Mutating a minibinder against a Psychrobacter cupin protein

The starting design is an 89-residue minibinder that lays its fourth strand alongside a strand of the target, a cupin domain-containing protein from Psychrobacter, and rests a helix against the neighboring surface. All structures and binding outcomes here come from computation, and none has been measured.

Target sequence: MSSDETQHVVIDTYKDANWQQQGNRNICPLFSDGVEHVSLQRIDAGELLFTETIHGGAEILVVAGELIEGKQVYQQDSWIRLPIDINVQIKAGVEGATIYLKTGHLNHVIGLDIQEA

Starting design: GFVFRFDVAEVSEDGIRLRFTDEKFLPTVYVDLSIKDGKLAISKVIAQRDKKSKLSRAELREAGLEIADFVERNIDDIYKLYLILLKNN

Folding the sequences together gives this model.
Amino acid sequence: MSSDETQHVVIDTYKDANWQQQGNRNICPLFSDGVEHVSLQRIDAGELLFTETIHGGAEILVVAGELIEGKQVYQQDSWIRLPIDINVQIKAGVEGATIYLKTGHLNHVIGLDIQEA
Amino acid sequence: GFVFRFDVAEVSEDGIRLRFTDEKFLPTVYVDLSIKDGKLAISKVIAQRDKKSKLSRAELREAGLEIADFVERNIDDIYKLYLILLKNN
């Protein structure tokens, strides 16, 4: 039962139940402990994934659609890991993208001193 | 388990991209490295799978993490390789 078609249906169900509009994207929060944040996000076509420096790293799974970074295309099921303090120009493709996004998970491991309230 | 082979997919003054493949399970892992504060460091890890692959998303993530760890443990040798390739580019 580890690989069945209902996994994709479950993702679509989360899409409808817990989605919140935030600017030009929809966010479905999955987990947060104040440092680490995990969500599903729908990114409108052509919009940047990150508009600020990623201080605690990022882990991205492309669930639907694709992401584009220059000549690089990240199709569905691409997994991407970014280190701390990285600036990237990743945007959703022409059909938009749905992603799993984890941020902040590297803050503690590498001793990053984060000045947050 | 995985038996990865690697080659250099891209080299420039901005950094180097390593490509790791396993012929049995069919993941592809890319590791981008760039110079940060005078040292070569990982700037991105990408794991993707062939459509024929039976890997789960979790197994693909673990392949990516395993390769990232390998690169970190061998960073000095990779830096030497980078410098050699830059001279010949």

The binder's Val45 and Ala47 form backbone hydrogen bonds with the target's Arg81 and Trp79, respectively, and both pack against Trp79. Along the same binder strand, Lys44 forms a salt bridge with the target's Glu69, Ile46 lies against Tyr74, Gln48 hydrogen bonds to Gln75 and Ser78, and Arg49 pairs with Asp77. From the binder's helix, Arg57 also reaches Asp77, Arg61 pairs with the target's Glu59, and Leu65 covers Trp79 and Arg81. This is the initial working design, and each variant is compared with the working design of the moment.

With asparagine in place of the binder's Gln48, predicted affinity decreases. Glutamine packs on the target's Ser78 while bonding to it and to Gln75, whereas the variant has no reliable pose. Asparagine keeps the amide but is one carbon shorter, so it may fall short of those partners.

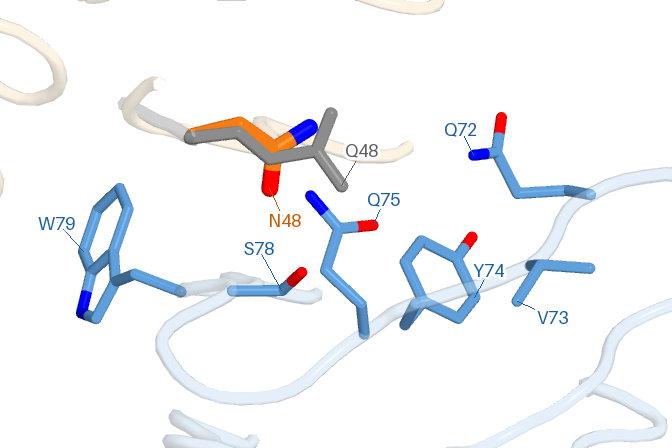
Asparagine in place of Gln48, laid onto the earlier pose near the target's Gln75 and Ser78, with the old side chain gray, the new one orange and target residues blue. Each close-up shows one of several predicted models, with close polar atoms joined by dashes; some don't hold up in repeat predictions, and the text doesn't count them.

Glutamate in place of Gln48 comes out behind in the prediction, and its placement is uncertain. It has glutamine's length but trades the amide for a charged group that cannot donate hydrogen bonds, which may suit the target's Gln75 and Ser78 poorly.

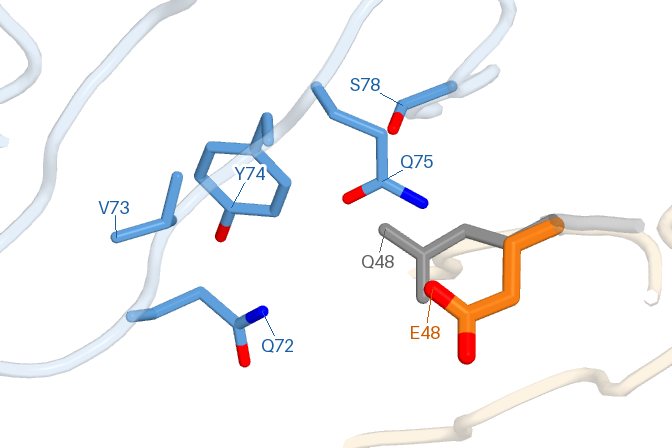
Glutamate in place of Gln48, overlaid on the earlier pose beside the target's Gln75 and Ser78.

Tyrosine in place of Arg57 and aspartate in place of Arg61, both on the binder's helix, are together computed to be unfavorable. The arginines form salt bridges with the target's Asp77 and Glu59, which neither replacement can do, and aspartate could repel Glu59. No dependable pose emerges, and the two effects cannot be separated.

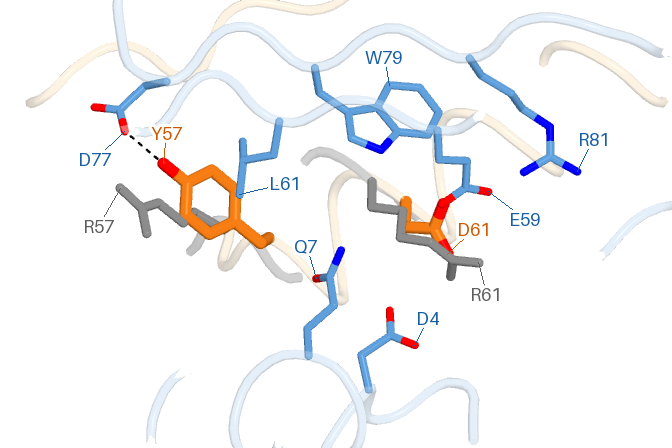
Tyrosine in place of Arg57 and aspartate in place of Arg61, with the target's Glu59, Leu61, Asp77 and Trp79.

Lysine in place of Arg17, on the binder's second strand, leaves predicted affinity about the same. Arginine hydrogen bonds to the target's Gln72, while lysine only grazes it, and the binder's Ile46 gains contact with the target's Ile80. The bond may be dispensable, or the new packing may offset its loss. The working design keeps arginine.

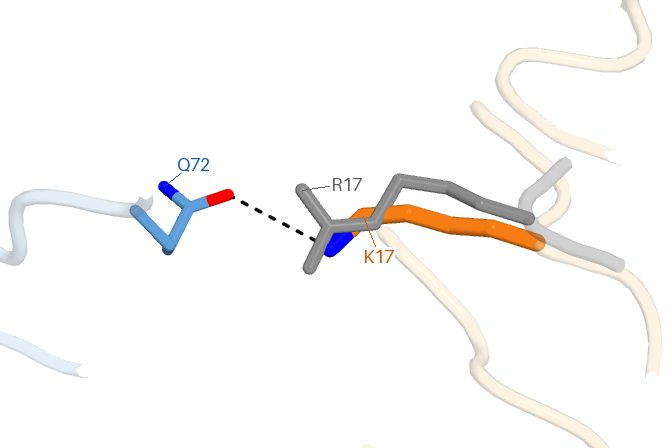
Lysine in place of Arg17, beside the target's Gln72.

A variant with threonine in place of the binder's Ala47 scores below the working design. Alanine sits against the target's Trp79 right where the two backbones pair. The variant cannot be placed with confidence, but a branched side chain plausibly crowds the ring.

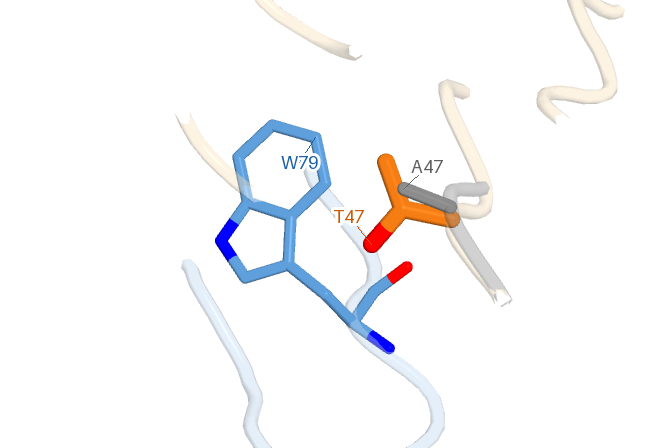
Threonine in place of Ala47, laid onto the earlier pose next to the target's Trp79.

Predicted affinity is lower with serine in place of the binder's Gln48, and the pose is unresolved. Serine can hydrogen bond, but it is probably too short to span the target's Gln75 and Ser78 as glutamine does.

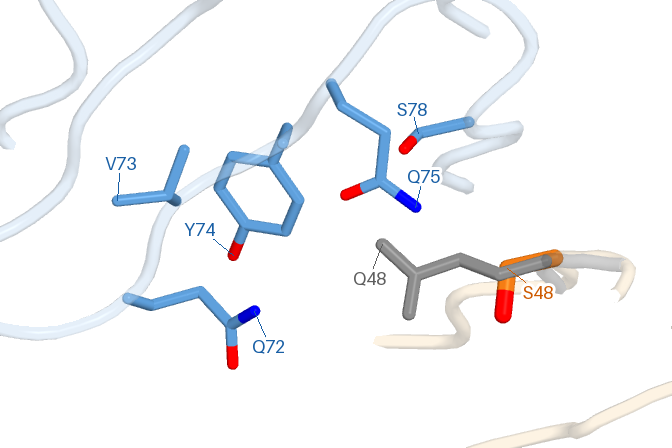
Serine in place of Gln48, overlaid on the earlier pose near the target's Gln75 and Ser78.

Glutamine in place of Lys36, combined with phenylalanine in place of Arg49, comes out behind in the prediction. Lys36, on the binder's third strand, only brushes the target's Ile84 and Asp85, while Arg49 forms a salt bridge with Asp77. The variant has no trustworthy pose. Removing positive charge near these aspartates may hurt, though neither mutation can be singled out.

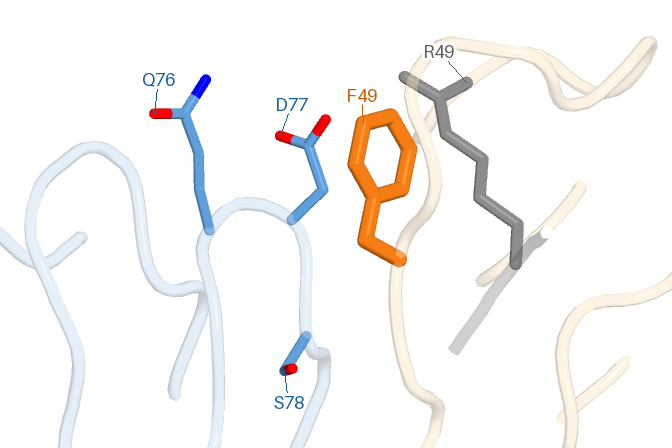
Phenylalanine in place of Arg49, laid onto the earlier pose by the target's Gln76, Asp77 and Ser78.

With asparagine in place of Val3, predicted affinity increases. This position lies in a binder loop, and neither residue makes lasting contact with the target, so direct contacts do not explain the gain. The variant becomes the working design, and in its model the binder's Gln48 also hydrogen bonds to the backbone of the target's Val73.

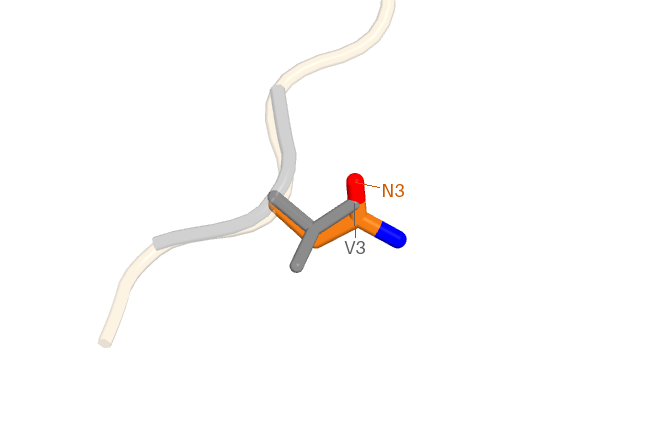
Asparagine in place of Val3, with the old binder laid onto the new pose and no target residue close enough to draw.

On this new background, glutamate in place of Gln48 is computed to be strongly unfavorable, with no settled pose. Glutamine now links the target's Val73, Gln75 and Ser78. If the bond to Val73 involves its backbone carbonyl, it needs a donor, which an amide supplies and a carboxylate does not.

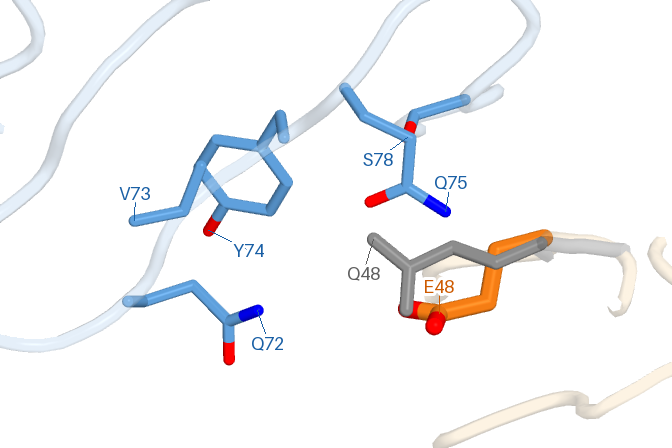
Glutamate in place of Gln48, overlaid on the earlier pose with the target's Val73, Gln75 and Ser78.

Isoleucine in place of the binder's Val45 scores far below the working design. Valine packs on the target's Trp79 while its backbone pairs with Arg81. Isoleucine adds just one carbon, yet the model no longer places the binder reliably, suggesting that there is little spare room here.

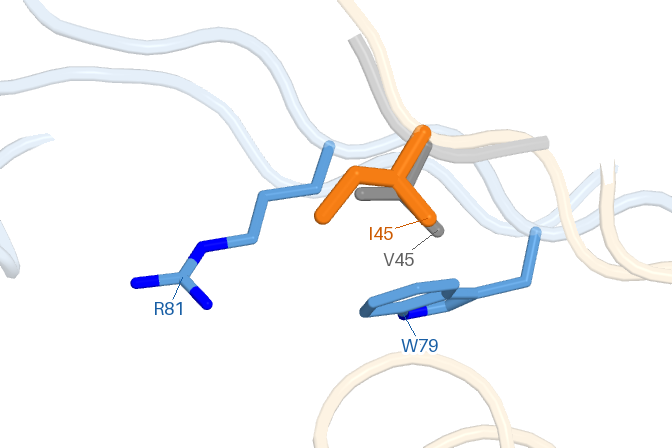
Isoleucine in place of Val45, with the target's Trp79 and Arg81.

Predicted affinity is much lower with serine in place of Ala47 and lysine in place of Gln48, and the binding arrangement is uncertain. Serine puts a hydroxyl where alanine meets the target's Trp79, and lysine removes the amide that bonds to Val73, Gln75 and Ser78. Other replacements at each position have fared poorly alone, so either could contribute.

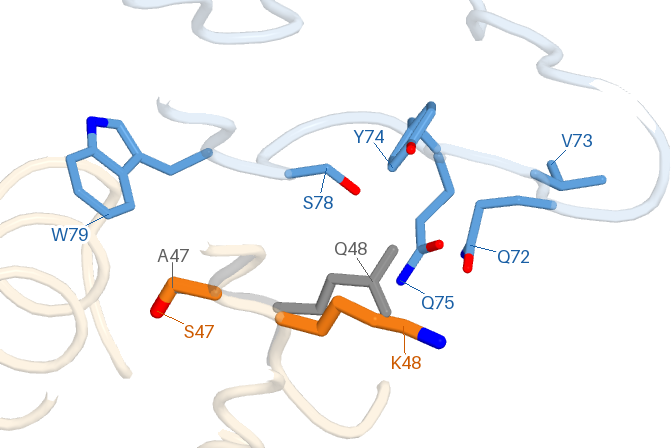
Serine in place of Ala47 and lysine in place of Gln48, laid onto the earlier pose near the target's Val73, Gln75, Ser78 and Trp79.

Threonine in place of the binder's Val45 comes out ahead in the prediction. It keeps both the packing on the target's Trp79 and the backbone bond to Arg81. Unlike isoleucine, it is close to valine in size and shape, which probably lets it fit, but the unchanged contacts do not show why a hydroxyl helps. Thr45 joins Asn3 in the working design.

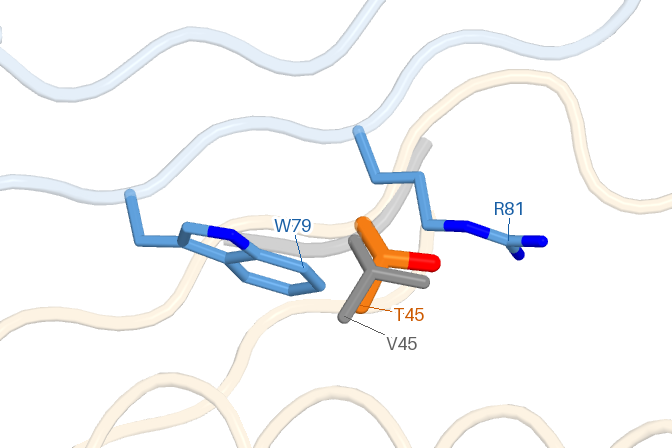
Threonine in place of Val45, against the target's Trp79 and Arg81.

With phenylalanine in place of the binder's Arg57, predicted affinity decreases. Arginine here packs on the target's Ile11, Leu61 and Asp77 and forms a salt bridge with Asp77. The ring still touches Leu61 and Asp77 but gives up Ile11 and the charge pairing. The pose shifts, and the binder's Arg61 loses a salt bridge it had been making with the target's Asp4. Packing alone seems insufficient at this position.

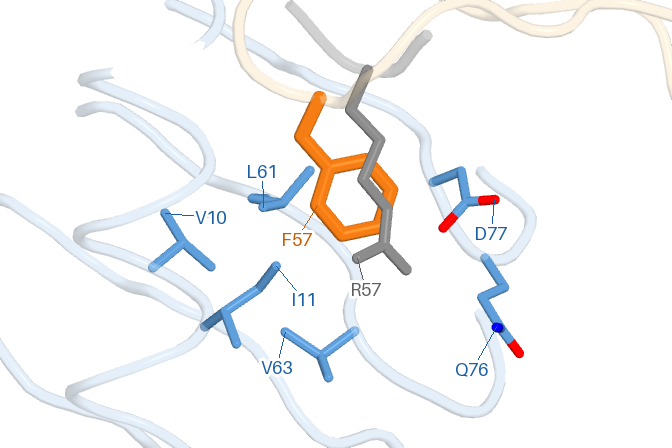
Phenylalanine in place of Arg57, among the target's Ile11, Leu61, Val63 and Asp77.

Lysine in place of Arg49 and lysine in place of the binder's Tyr79 are together computed to be favorable. Lys49 still packs on the target's Asp77 but lacks arginine's salt bridge, and position 79, on the binder's helix, has no persistent target contact before or after. The binder's Lys44 also loses its hydrogen bond to the target's Tyr74. These changes do not account for the gain, and neither mutation can be credited alone. Both are carried into the working design.

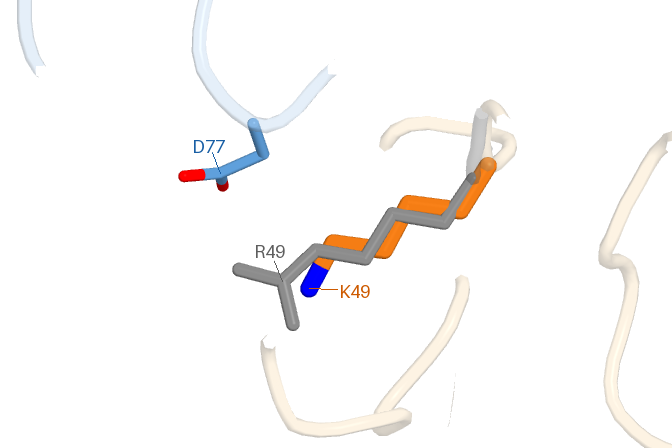
Lysine in place of Arg49, next to the target's Asp77.

Alanine in place of Leu60, on the binder's helix, scores below the working design. Leucine only skims the target's Asp77, and alanine makes no steady contact. The binder's Gln48 loses its bond to the target's Gln75, hinting that leucine helps position the interface indirectly.

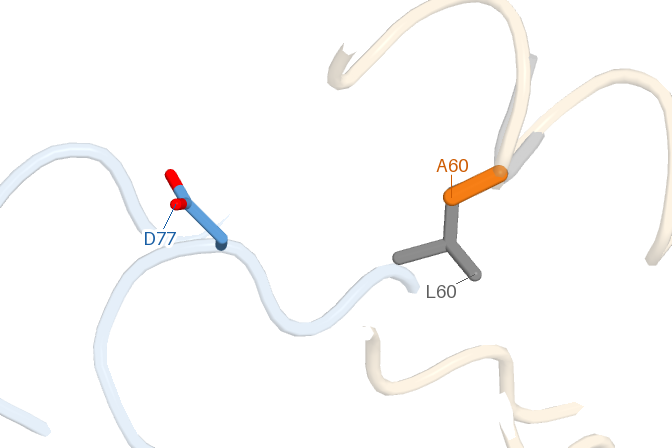
Alanine in place of Leu60, near the target's Asp77.

Tryptophan in place of Leu60 comes out far behind in the prediction. The large ring finds no stable target contact. Although the binder's Ile46 gains packing on the target's Ile80, Gln48 loses its bond to Gln75 and its packing on Ser78, and Arg57 loses a hydrogen bond to the target's Val63 backbone. Since both smaller and larger residues disturb Gln48, leucine may be the right size to brace the helix against the binding strand.

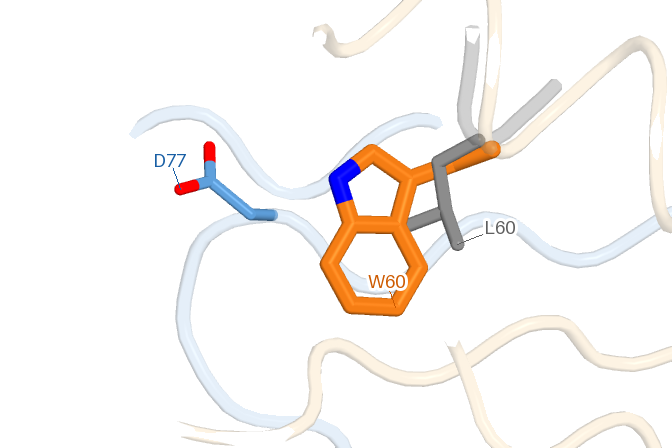
Tryptophan in place of Leu60, shown with the target's Asp77.

Predicted affinity decreases sharply with isoleucine in place of the binder's Ala47, and no convincing pose remains. As with threonine, a branched side chain replaces the methyl group against the target's Trp79. Both a polar and a nonpolar replacement fare poorly, which points to bulk as the likely problem.

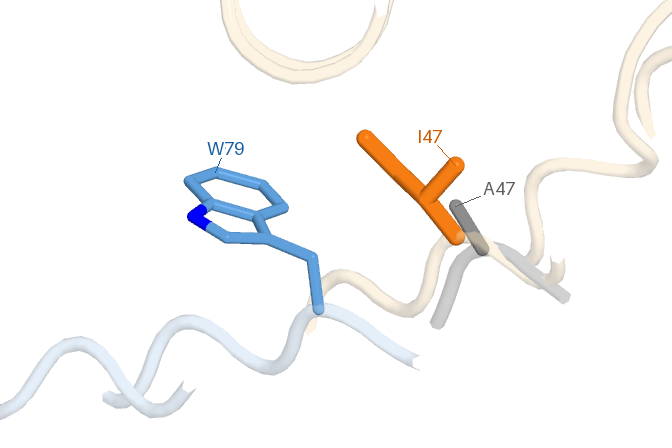
Isoleucine in place of Ala47, beside the target's Trp79.

With asparagine in place of Gln48 in the current working design, predicted affinity is far lower. This time there is a pose to inspect: asparagine makes only glancing contact with the target's Ser78, and the bonds to Val73, Gln75 and Ser78 are gone. That supports the idea that the amide needs glutamine's full reach.

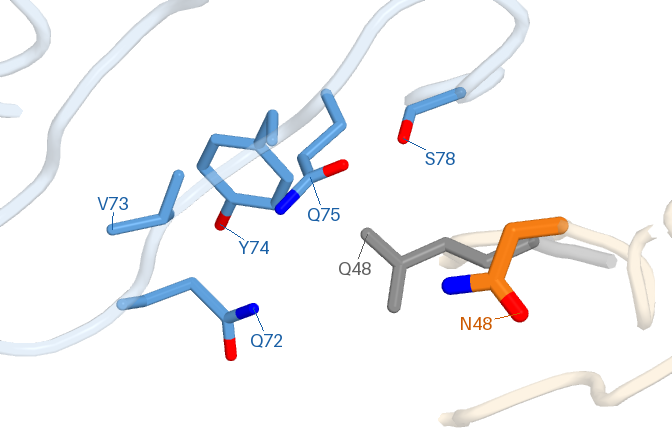
Asparagine in place of Gln48, with the target's Val73, Gln75 and Ser78.

The best design overall carries Asn3, Thr45, Lys49 and Lys79. Its predicted affinity is much higher than that of the starting design, and its interface is modelled with confidence.

Final design: GFNFRFDVAEVSEDGIRLRFTDEKFLPTVYVDLSIKDGKLAISKTIAQKDKKSKLSRAELREAGLEIADFVERNIDDIKKLYLILLKNN

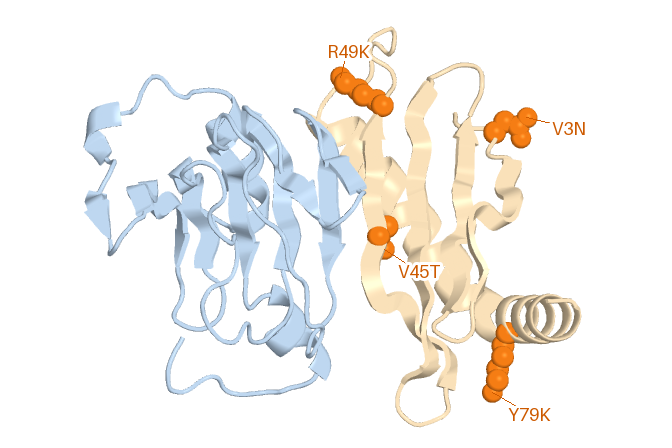
The whole final complex, with the target pale blue, the binder pale orange and the side chains that differ from the start as orange spheres.

For this target, the predictions favor a binder strand that pairs with the backbone at Trp79 and Arg81 and keeps compact side chains against the tryptophan. That means alanine at binder position 47 and threonine, or less favorably valine, at 45. Position 48 calls for glutamine, whose length and neutral amide suit the target's Val73, Gln75 and Ser78. The binder's Lys44 and Ile46 complete the strand's contacts, with Lys44 meeting Glu69, Ile80 and Leu82 and Ile46 meeting Tyr74, though neither was varied.

On the binder's helix, the predictions favor arginine at 57, which combines packing with a salt bridge to the target's Asp77, and leucine at 60 as a likely support. Arg61 pairs with the target's Asp4 and Glu59 despite lying near its positively charged Lys102, but was never mutated alone, and the untested Leu65 covers Trp79 and Arg81. Lysine is tolerated at binder position 17 and, at least alongside Lys79, at 49. The mutations to avoid, by these predictions, are those that add bulk at 45 or 47, shorten or charge the side chain at 48, put an aromatic ring at 57, or markedly shrink or enlarge residue 60.